# Side-chain swaps in a minibinder against an Spx/MgsR family regulator

## The starting design

The starting design is a helical minibinder of 69 residues, set against a transcriptional regulator of the Spx/MgsR family from Pseudomonadota. All structures and binding effects here are computed rather than measured, and they may be mistaken.

Target sequence: MTVTVYGIPNCDQIRKTRRWLDQHGVDYRFHDYRSDGLDRATLEDWQARVGLSEVINTRSQTWRTLDEAQRKAVADVSTDAAYELLLAHPTLIKRPIVTTDARPDELQIGFQEDELHAFLRLP

Starting binder: GYILNRVKELLEDYPNPEVRERAILDTTDMVEDDVYDRGGNESRAEIDELIRRTIPYELAYAERLAAAQ

The two are predicted to dock like this:
């Protein structure tokens, strides 16, 4: 089972997630939005799993700086504009995002112990 | 306290004054999420004001330390 945690390493929820996974002996890869980037294939995969609008952080100040056309573009993954905005502004993406090859049609958003435990099918 | 420490820690990822506006925006987003996630009630205006006051001092201080080395 391959587990990937996406986010920004210094955020409190990411530190909690990584600590929790370590405590449960779960091997995982960490994907740092800023240093590792975020490719179009990943965004398309997330769109297929839950819909890209589900992973967009509309509480962020970055979201508030976007004009109406940019906000619409972010909600419509079919355009290059959505990809370019998310790549340029990783804080627009919720964190953590957790994926596993054991559940290819789902993803976990945020850190919730009971949800993550069930999502990863831990004993 | 908590917010000031988070601001300082997050700004370590933005060591170059040429990226100041990006540092302000990213740090605001990350601190707001951390405050929200811990159940804090600090306002956006309070967070933004602290960040904007902190960035000039942290960058200038880091530059003075580097020059002294």
């Amino acid at each position: 089972m391959t587990v990937t945690v996406y986010g920004i390493p210094n955020c409190d929820q990411i530190r909690k997630t990584r600590r929790w996974l370590d405590q449960h002996g779960v091997d995982y890869r960490f994907h740092d939005y800023r240093s590792d980037g975020l490719d179009r294939a990943t965004l398309e995969d997330w769109q297929a799993r839950v819909g890209l609008s589900e992973v967009i952080n509309t509480r962020s100040q970055t979201w508030r700086t976007l004009d109406e056309a940019q906000r619409k573009a972010v909600a419509d993954v079919s355009t290059d504009a959505a990809y370019e905005l998310l790549l340029a502004h990783p804080t627009l993406i919720k964190r953590p995002i957790v994926t596993t090859d054991a559940r290819p049609d789902e993803l976990q958003i945020g850190f919730q112990e009971d949800e993550l435990h069930a999502f990863l099918r831990l004993p | 306290g908590y917010i000031l420490n988070r601001v300082k820690e997050l700004l370590e990822d933005y060591p170059n004054p040429e990226v100041r506006e990006r540092a302000i925006l990213d740090t605001t987003d990350m601190v707001e999420d951390d405050v929200y996630d811990r159940g804090g009630n600090e306002s956006r205006a309070e967070i933004d004001e602290l960040i904007r006051r902190t960035i000039p001092y942290e960058l200038a201080y880091a530059e003075r330390l580097a020059a002294a080395q």

The binder's second helix supplies most of the interface. Its D29 hydrogen-bonds to the backbone of target Q61 and T62 and to the side chains of target T62 and T91. Next door, M30 rests against target I8 and C11, and a turn later D33 forms salt bridges with target R59 and R95. The first helix adds contacts around target N10, D12 and R15, while R44 on the third reaches target R59, Q61 and R64.

Each variant is made from, and compared with, the best design so far, called the reference. Swaps are always in the binder, and target residues are marked as such.

## M30E

The predicted verdict on M30E is an impaired binder. Methionine lays a flexible, nonpolar side chain against target I8 and C11, whereas the glutamate variant cannot be placed on the target with confidence. A charge is probably costly to bury there. The starting design remains the reference.

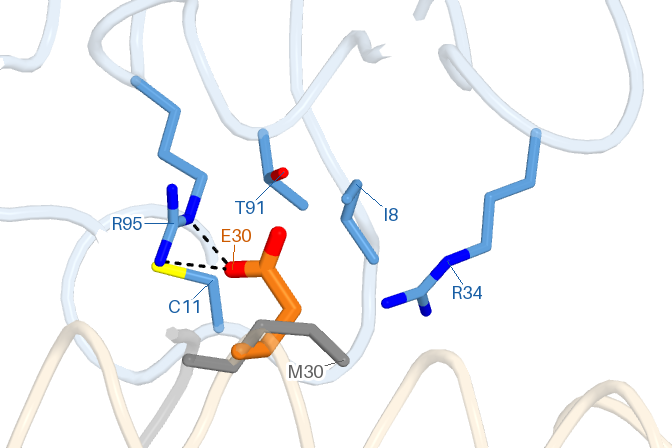
M30E beside target I8, C11, R34, T91 and R95, with the old side chain in gray, the new one in orange and target residues in blue. Throughout, dashed lines are the polar contacts of just the one model drawn; a bond that most other predictions lack is treated as absent in the text.

## E9D, M30Y and D37L

In the model, this variant seems to bind less strongly than the reference. Beforehand, E9 forms a salt bridge with target R15, M30 touches target I8 and C11, and D37 lies against target Q13. No reliable arrangement emerges afterward, so the shorter acid, the bulky ring and the lost charge all remain suspects. None is kept.

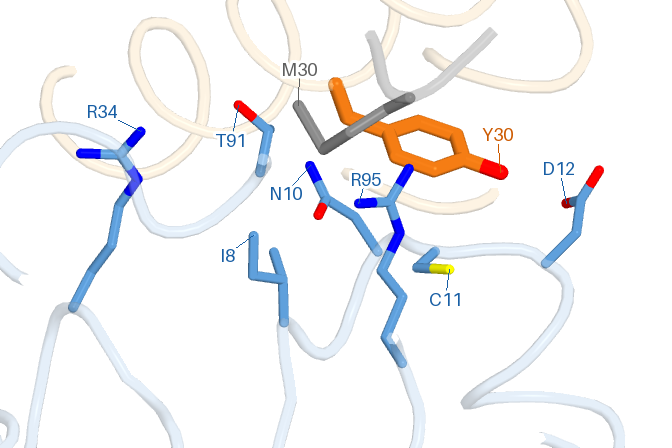
M30Y among target I8, N10, C11, D12, R34, T91 and R95.

## R22Y

Predicted engagement of the target intensifies greatly with R22Y. On the second helix, tyrosine preserves arginine's hydrogen bond to the backbone of target A88 and also leans against target H89.

Elsewhere, D26 gains a salt bridge with target R34, and M30 and D33 settle against target R95. Y2 and R6 give up their bonds to target D12, and R6 its bond to target N10. The benefit may therefore come from a better-seated second helix as well as from the ring itself. This variant becomes the reference.

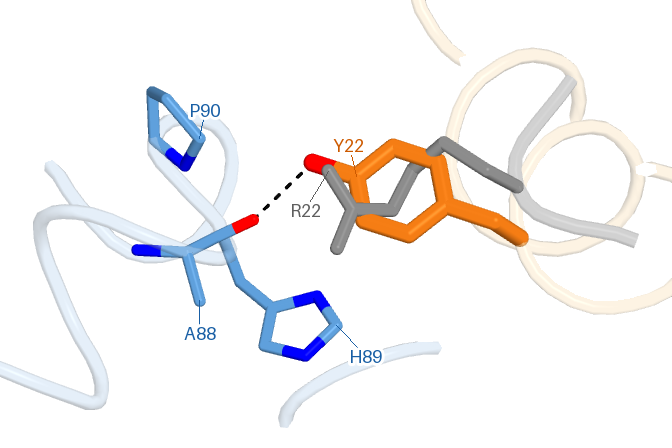
R22Y beside target A88, H89 and P90.

## M30E in the Y22 background

The verdict on M30E this time is sharply reduced predicted binding. M30 now nestles among target I8, C11, T91 and R95, and replacing it again leaves the binder without a dependable placement. The nearby arginine might look like a partner for glutamate, but it apparently cannot make up for the lost nonpolar packing. M30 stays.

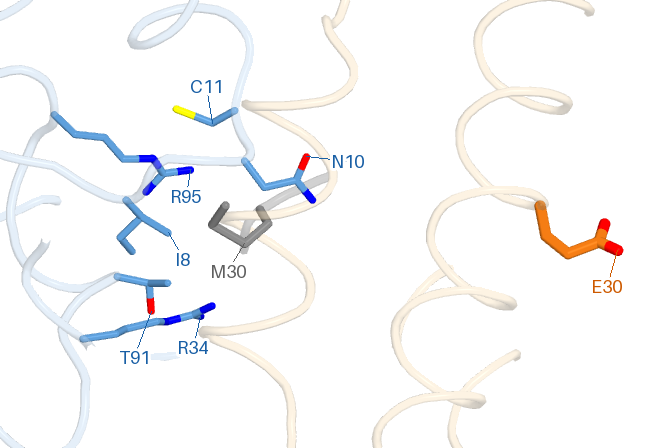
M30E overlaid on the earlier design's placement, with target I8, N10, C11, R34, T91 and R95.

## G40Y

The modelled complex with G40Y is about as tight as the reference. Position 40 lies in the loop between the second and third helices, and neither glycine nor tyrosine makes lasting contact with the target. The swap is not adopted here.

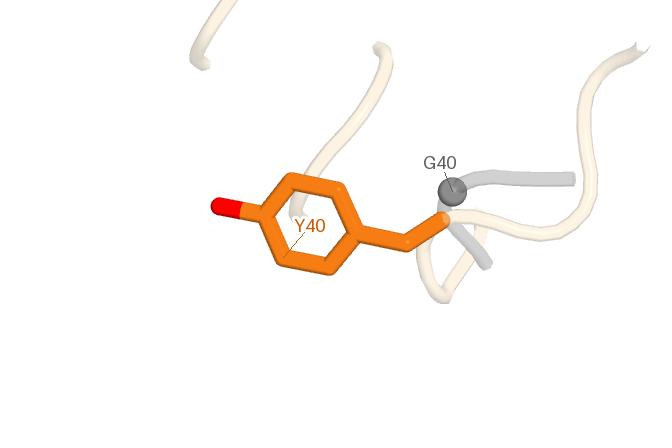
G40Y, with no target residue near enough to be drawn.

## E12K, Y22R and G40Y

The predicted verdict on this trio is an improved binder. Restoring R22 keeps the hydrogen bond to the backbone of target A88 but gives up the contact with target H89. Position 12, on the first helix, and position 40 have no consistent target partner before or after.

These contacts do not explain the gain, and this variant alone cannot assign it to any one swap. It becomes the reference, carrying K12, R22 and Y40 forward.

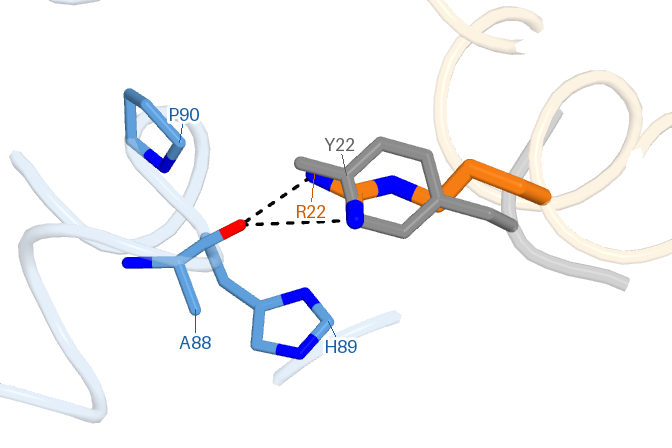
Y22R beside target A88, H89 and P90.

## E32D, D33E and Y57F

This variant seems, by prediction, to bind about as strongly as the reference. The shorter D32 loses the salt bridge to target R64. The longer E33 keeps a hydrogen bond to target N57 and a salt bridge to target R59, and still touches target R95 without bridging to it. On the third helix, F57 meets target N10 as tyrosine does. These conservative changes appear tolerable together, but none is carried forward.

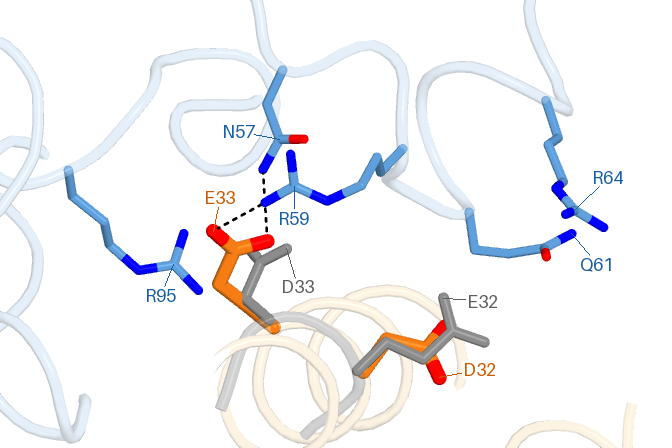
D33E and E32D with target N57, R59, Q61, R64 and R95.

## D34E, Y36F and Y61E

Computed engagement persists essentially unchanged with these swaps. E34 retains the hydrogen bond to the backbone of target D12, still close to that residue's negative charge, and picks up a contact with target C11 as M30 loses its own. F36 lies against target R59 just as Y36 does, suggesting that the hydroxyl is dispensable. Position 61 touches target R34 with either side chain. The reference stands.

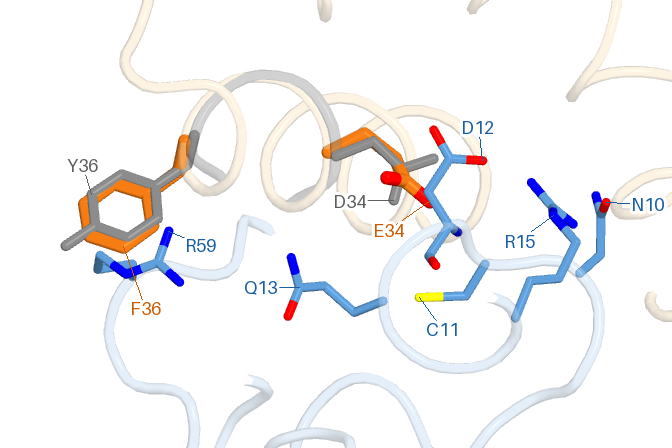
D34E and Y36F with target N10, C11, D12, Q13, R15 and R59.

## D33E, D34T and Y36R

The verdict on this combination is greatly reduced predicted binding. E33 keeps its bonds to target N57 and R95 but loses the salt bridge to target R59. T34 only grazes target D12, without the backbone hydrogen bond. R36 trades the ring's packing against target R59 for a hydrogen bond to its backbone, and comes up against the positive charge of target R64.

The binder also shifts, taking L25 off target Q61 and T62 and D37 off target Q13. Repulsion between arginines is a plausible contributor, though it is not isolated. The swaps are dropped.

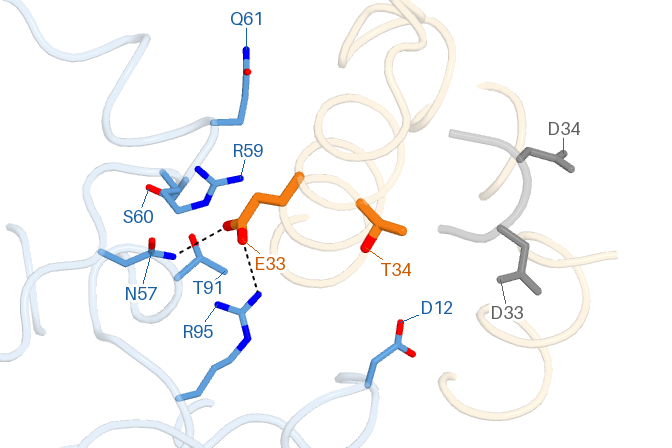
D33E and D34T, with the old binder overlaid on the new placement, near target D12, N57, R59, S60 and R95.

## R22N

The R22N complex is predicted to be less tight than the reference. Asparagine merely brushes target H89 and seems too short to reach the backbone of target A88, which both arginine and tyrosine can do. L25 moves from target T62 to T65. New contacts from Y61 to target L87 and from L65 to target A88 apparently do not compensate, and R22 stays.

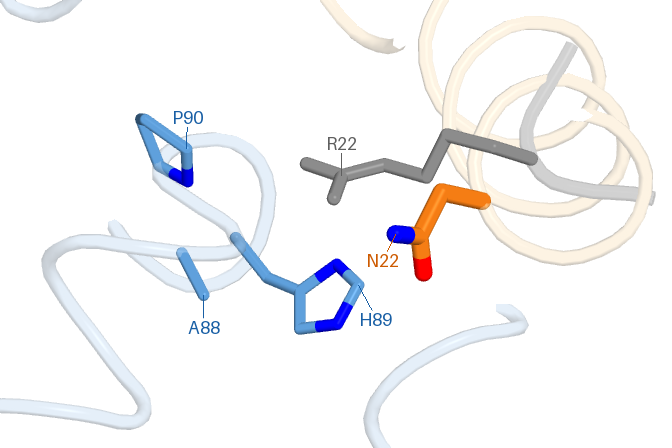
R22N beside target A88, H89 and P90.

## D29H

The predicted verdict on D29H is a severely impaired binder. Aspartate's compact carboxylate is well suited to accepting hydrogen bonds from the backbone and threonine hydroxyls around target Q61, T62 and T91. Histidine makes none of these bonds and simply rests on target Q61.

The losses spread along the helix: R22 releases target A88, L25 leaves target T62, and D33 loses its bridge to target R59, although R53 gains one to target D12. This suggests that D29 anchors its neighbors, and it is retained.

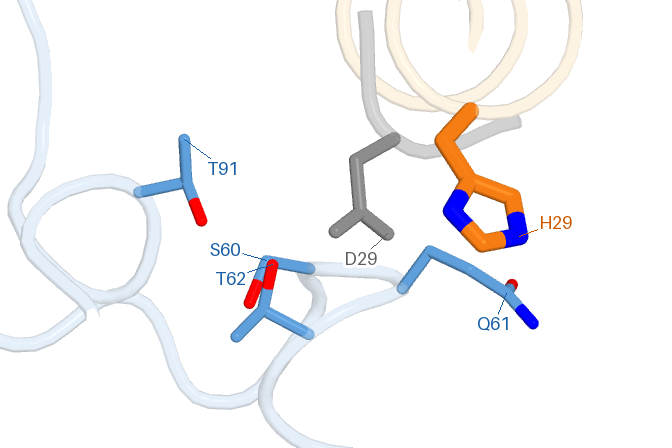
D29H among target S60, Q61, T62 and T91.

## Y57I

In the model, Y57I seems to bind about as strongly as the reference. Isoleucine sits against target N10, as tyrosine and phenylalanine do, so this contact apparently needs no aromatic ring. The reference keeps Y57.

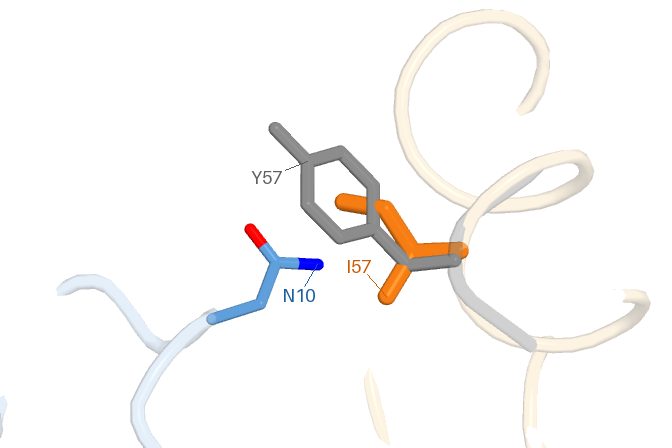
Y57I beside target N10.

## D29F

Predicted engagement wanes steeply with D29F. The phenyl ring touches target Q61 but cannot reproduce aspartate's hydrogen bonds. The binder changes position, with R22 leaving target A88 and L25 leaving target Q61 and T62. R53 finds target D12 and R15, while R38 approaches the like charge of target K16. As with histidine, a ring seems a poor fit for this polar niche, so D29 stays.

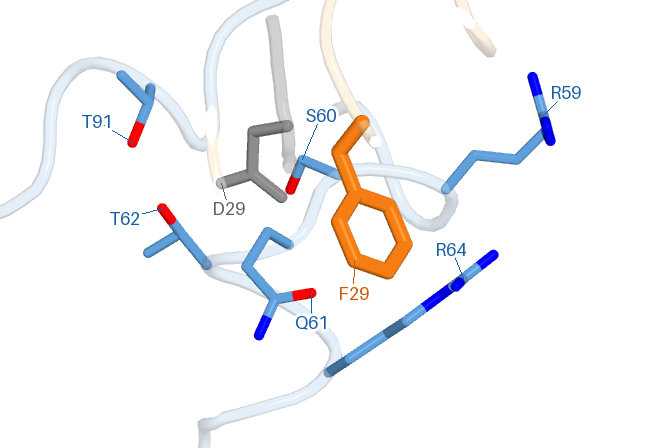
D29F among target R59, S60, Q61, T62, R64 and T91.

## Y40G

The verdict on Y40G is much weaker predicted binding. Y40 has no persistent target contact, yet without it the binder has no trustworthy placement, a result the contacts cannot explain.

Glycine may leave the loop too flexible, but any such effect must depend on context, since G40Y makes little difference alongside E12 and Y22. Alongside K12 and R22 the tyrosine matters to the prediction, and it is kept.

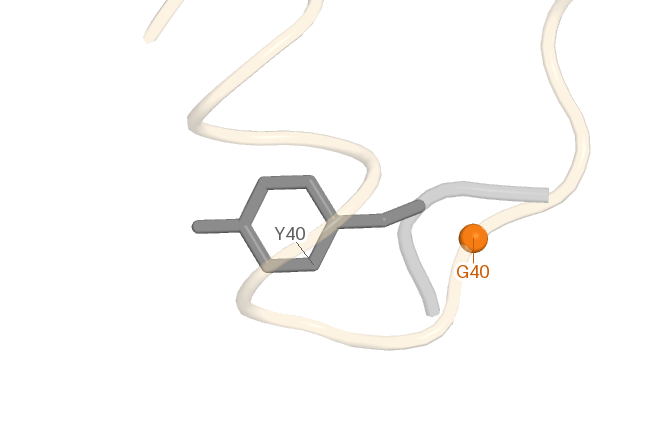
Y40G overlaid on the earlier design's placement, with no target residue near enough to be drawn.

## M30Q, D34T and Y36E

The modelled complex with these swaps is far less tight than the reference. They alter the methionine that sits by target I8 and C11, the aspartate bonded to the backbone of target D12, and the ring against target R59. The new arrangement is too uncertain to read. A penalty for polarity at position 30 would agree with M30E, but the other swaps may contribute. All are discarded.

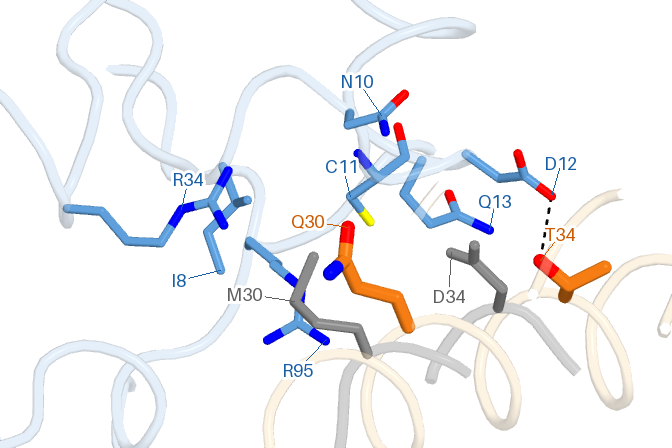
M30Q and D34T with target I8, N10, C11, D12, Q13, R34 and R95.

## D33E, D34T and D37S

The predicted verdict here is a roughly equivalent binder. E33 keeps the salt bridge to target R59 and touches target R95, but loses the polar bonds to target N57 and R95. T34 rests against target D12 without the hydrogen bond, S37 adds a hydrogen bond to target Q13, and R38 comes near target K16.

The earlier variant combining D33E and D34T with Y36R fares far worse. That casts suspicion on R36, although S37 could also be compensating here. The reference is unchanged.

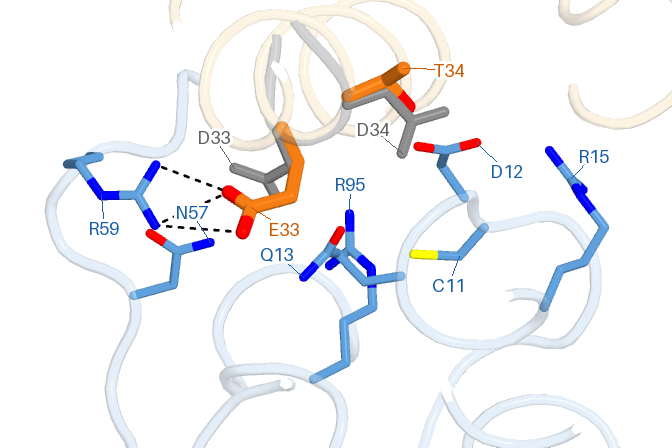
D33E and D34T with target C11, D12, Q13, R15, N57, R59 and R95.

## L4R, Y36R and Y57W

This variant seems, by prediction, to bind far less strongly than the reference. Originally L4 skims target Q61, Y36 lies against target R59 and Y57 meets target N10. None of their replacements holds a stable contact.

R6 and E9 regain first-helix contacts with target N10 and R15, but D26 loses its bridge to target R34, and D33 loses its bridge to target R59 and its packing against target R95. Y36R again accompanies a large loss, though again in company. The swaps are set aside.

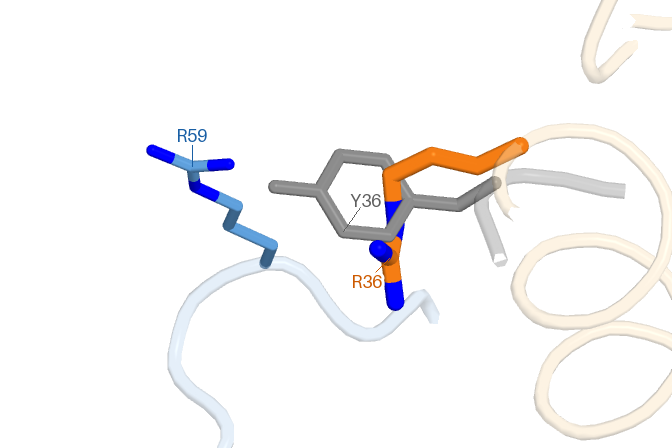
Y36R beside target R59.

## T28R, D29Y and M30Y

Computed engagement falls away sharply with these adjacent swaps. In the reference, T28 touches target Q61, D29 bonds to target Q61, T62 and T91, and M30 fills the space by target I8 and C11. With bulkier residues at all three positions, no convincing placement emerges. The other swaps at position 29 suggest that losing aspartate could be enough, but the effects cannot be separated. The reference stands.

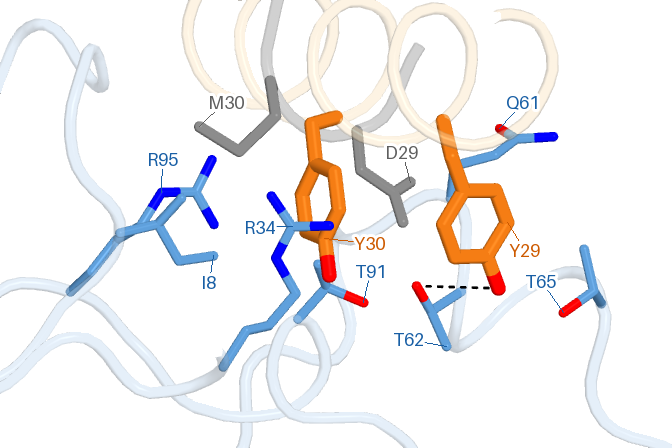
M30Y and D29Y with target I8, R34, Q61, T62, T65, T91 and R95.

## The best design and what the target favors

The best design is the one produced by E12K, Y22R and G40Y. Because position 22 returns to arginine, it differs from the start only by E12K and G40Y, yet it is predicted to bind far better.

Final binder: GYILNRVKELLKDYPNPEVRERAILDTTDMVEDDVYDRGYNESRAEIDELIRRTIPYELAYAERLAAAQ

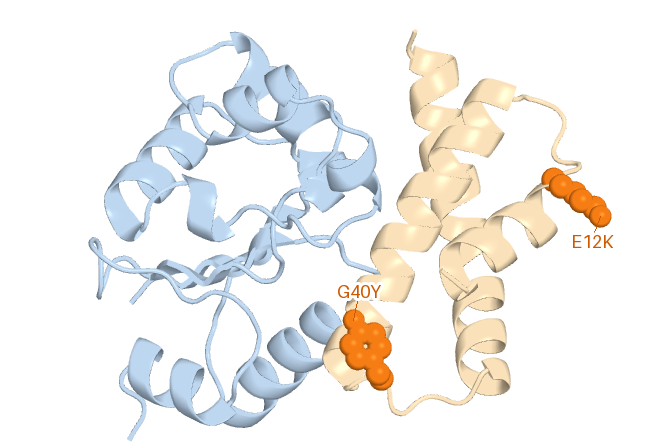
The whole final complex, with the target in pale blue, the binder in pale orange and the side chains that differ from the start as orange spheres.

The predictions favor an interface carried by the binder's second helix. At its center they want aspartate at position 29, hydrogen-bonded to target Q61, T62 and T91, and nonpolar methionine at 30, against target I8, C11, T91 and R95. Position 22 does best with a side chain that reaches the backbone of target A88, as arginine and tyrosine do. An acid at 33 and an aromatic ring at 36 appear to suit the arginine-rich surface around target R59, though neither position is varied alone.

There seems to be more latitude at binder positions 32, 34, 37, 57 and 61. Away from the interface, the predictions favor keeping Y40 when K12 and R22 are present, for reasons the contacts do not reveal. They disfavor rings at 29, glutamate at 30 and the short asparagine at 22. On the weaker evidence of combined swaps, they also argue against tyrosine or glutamine at 30 and arginine at 36.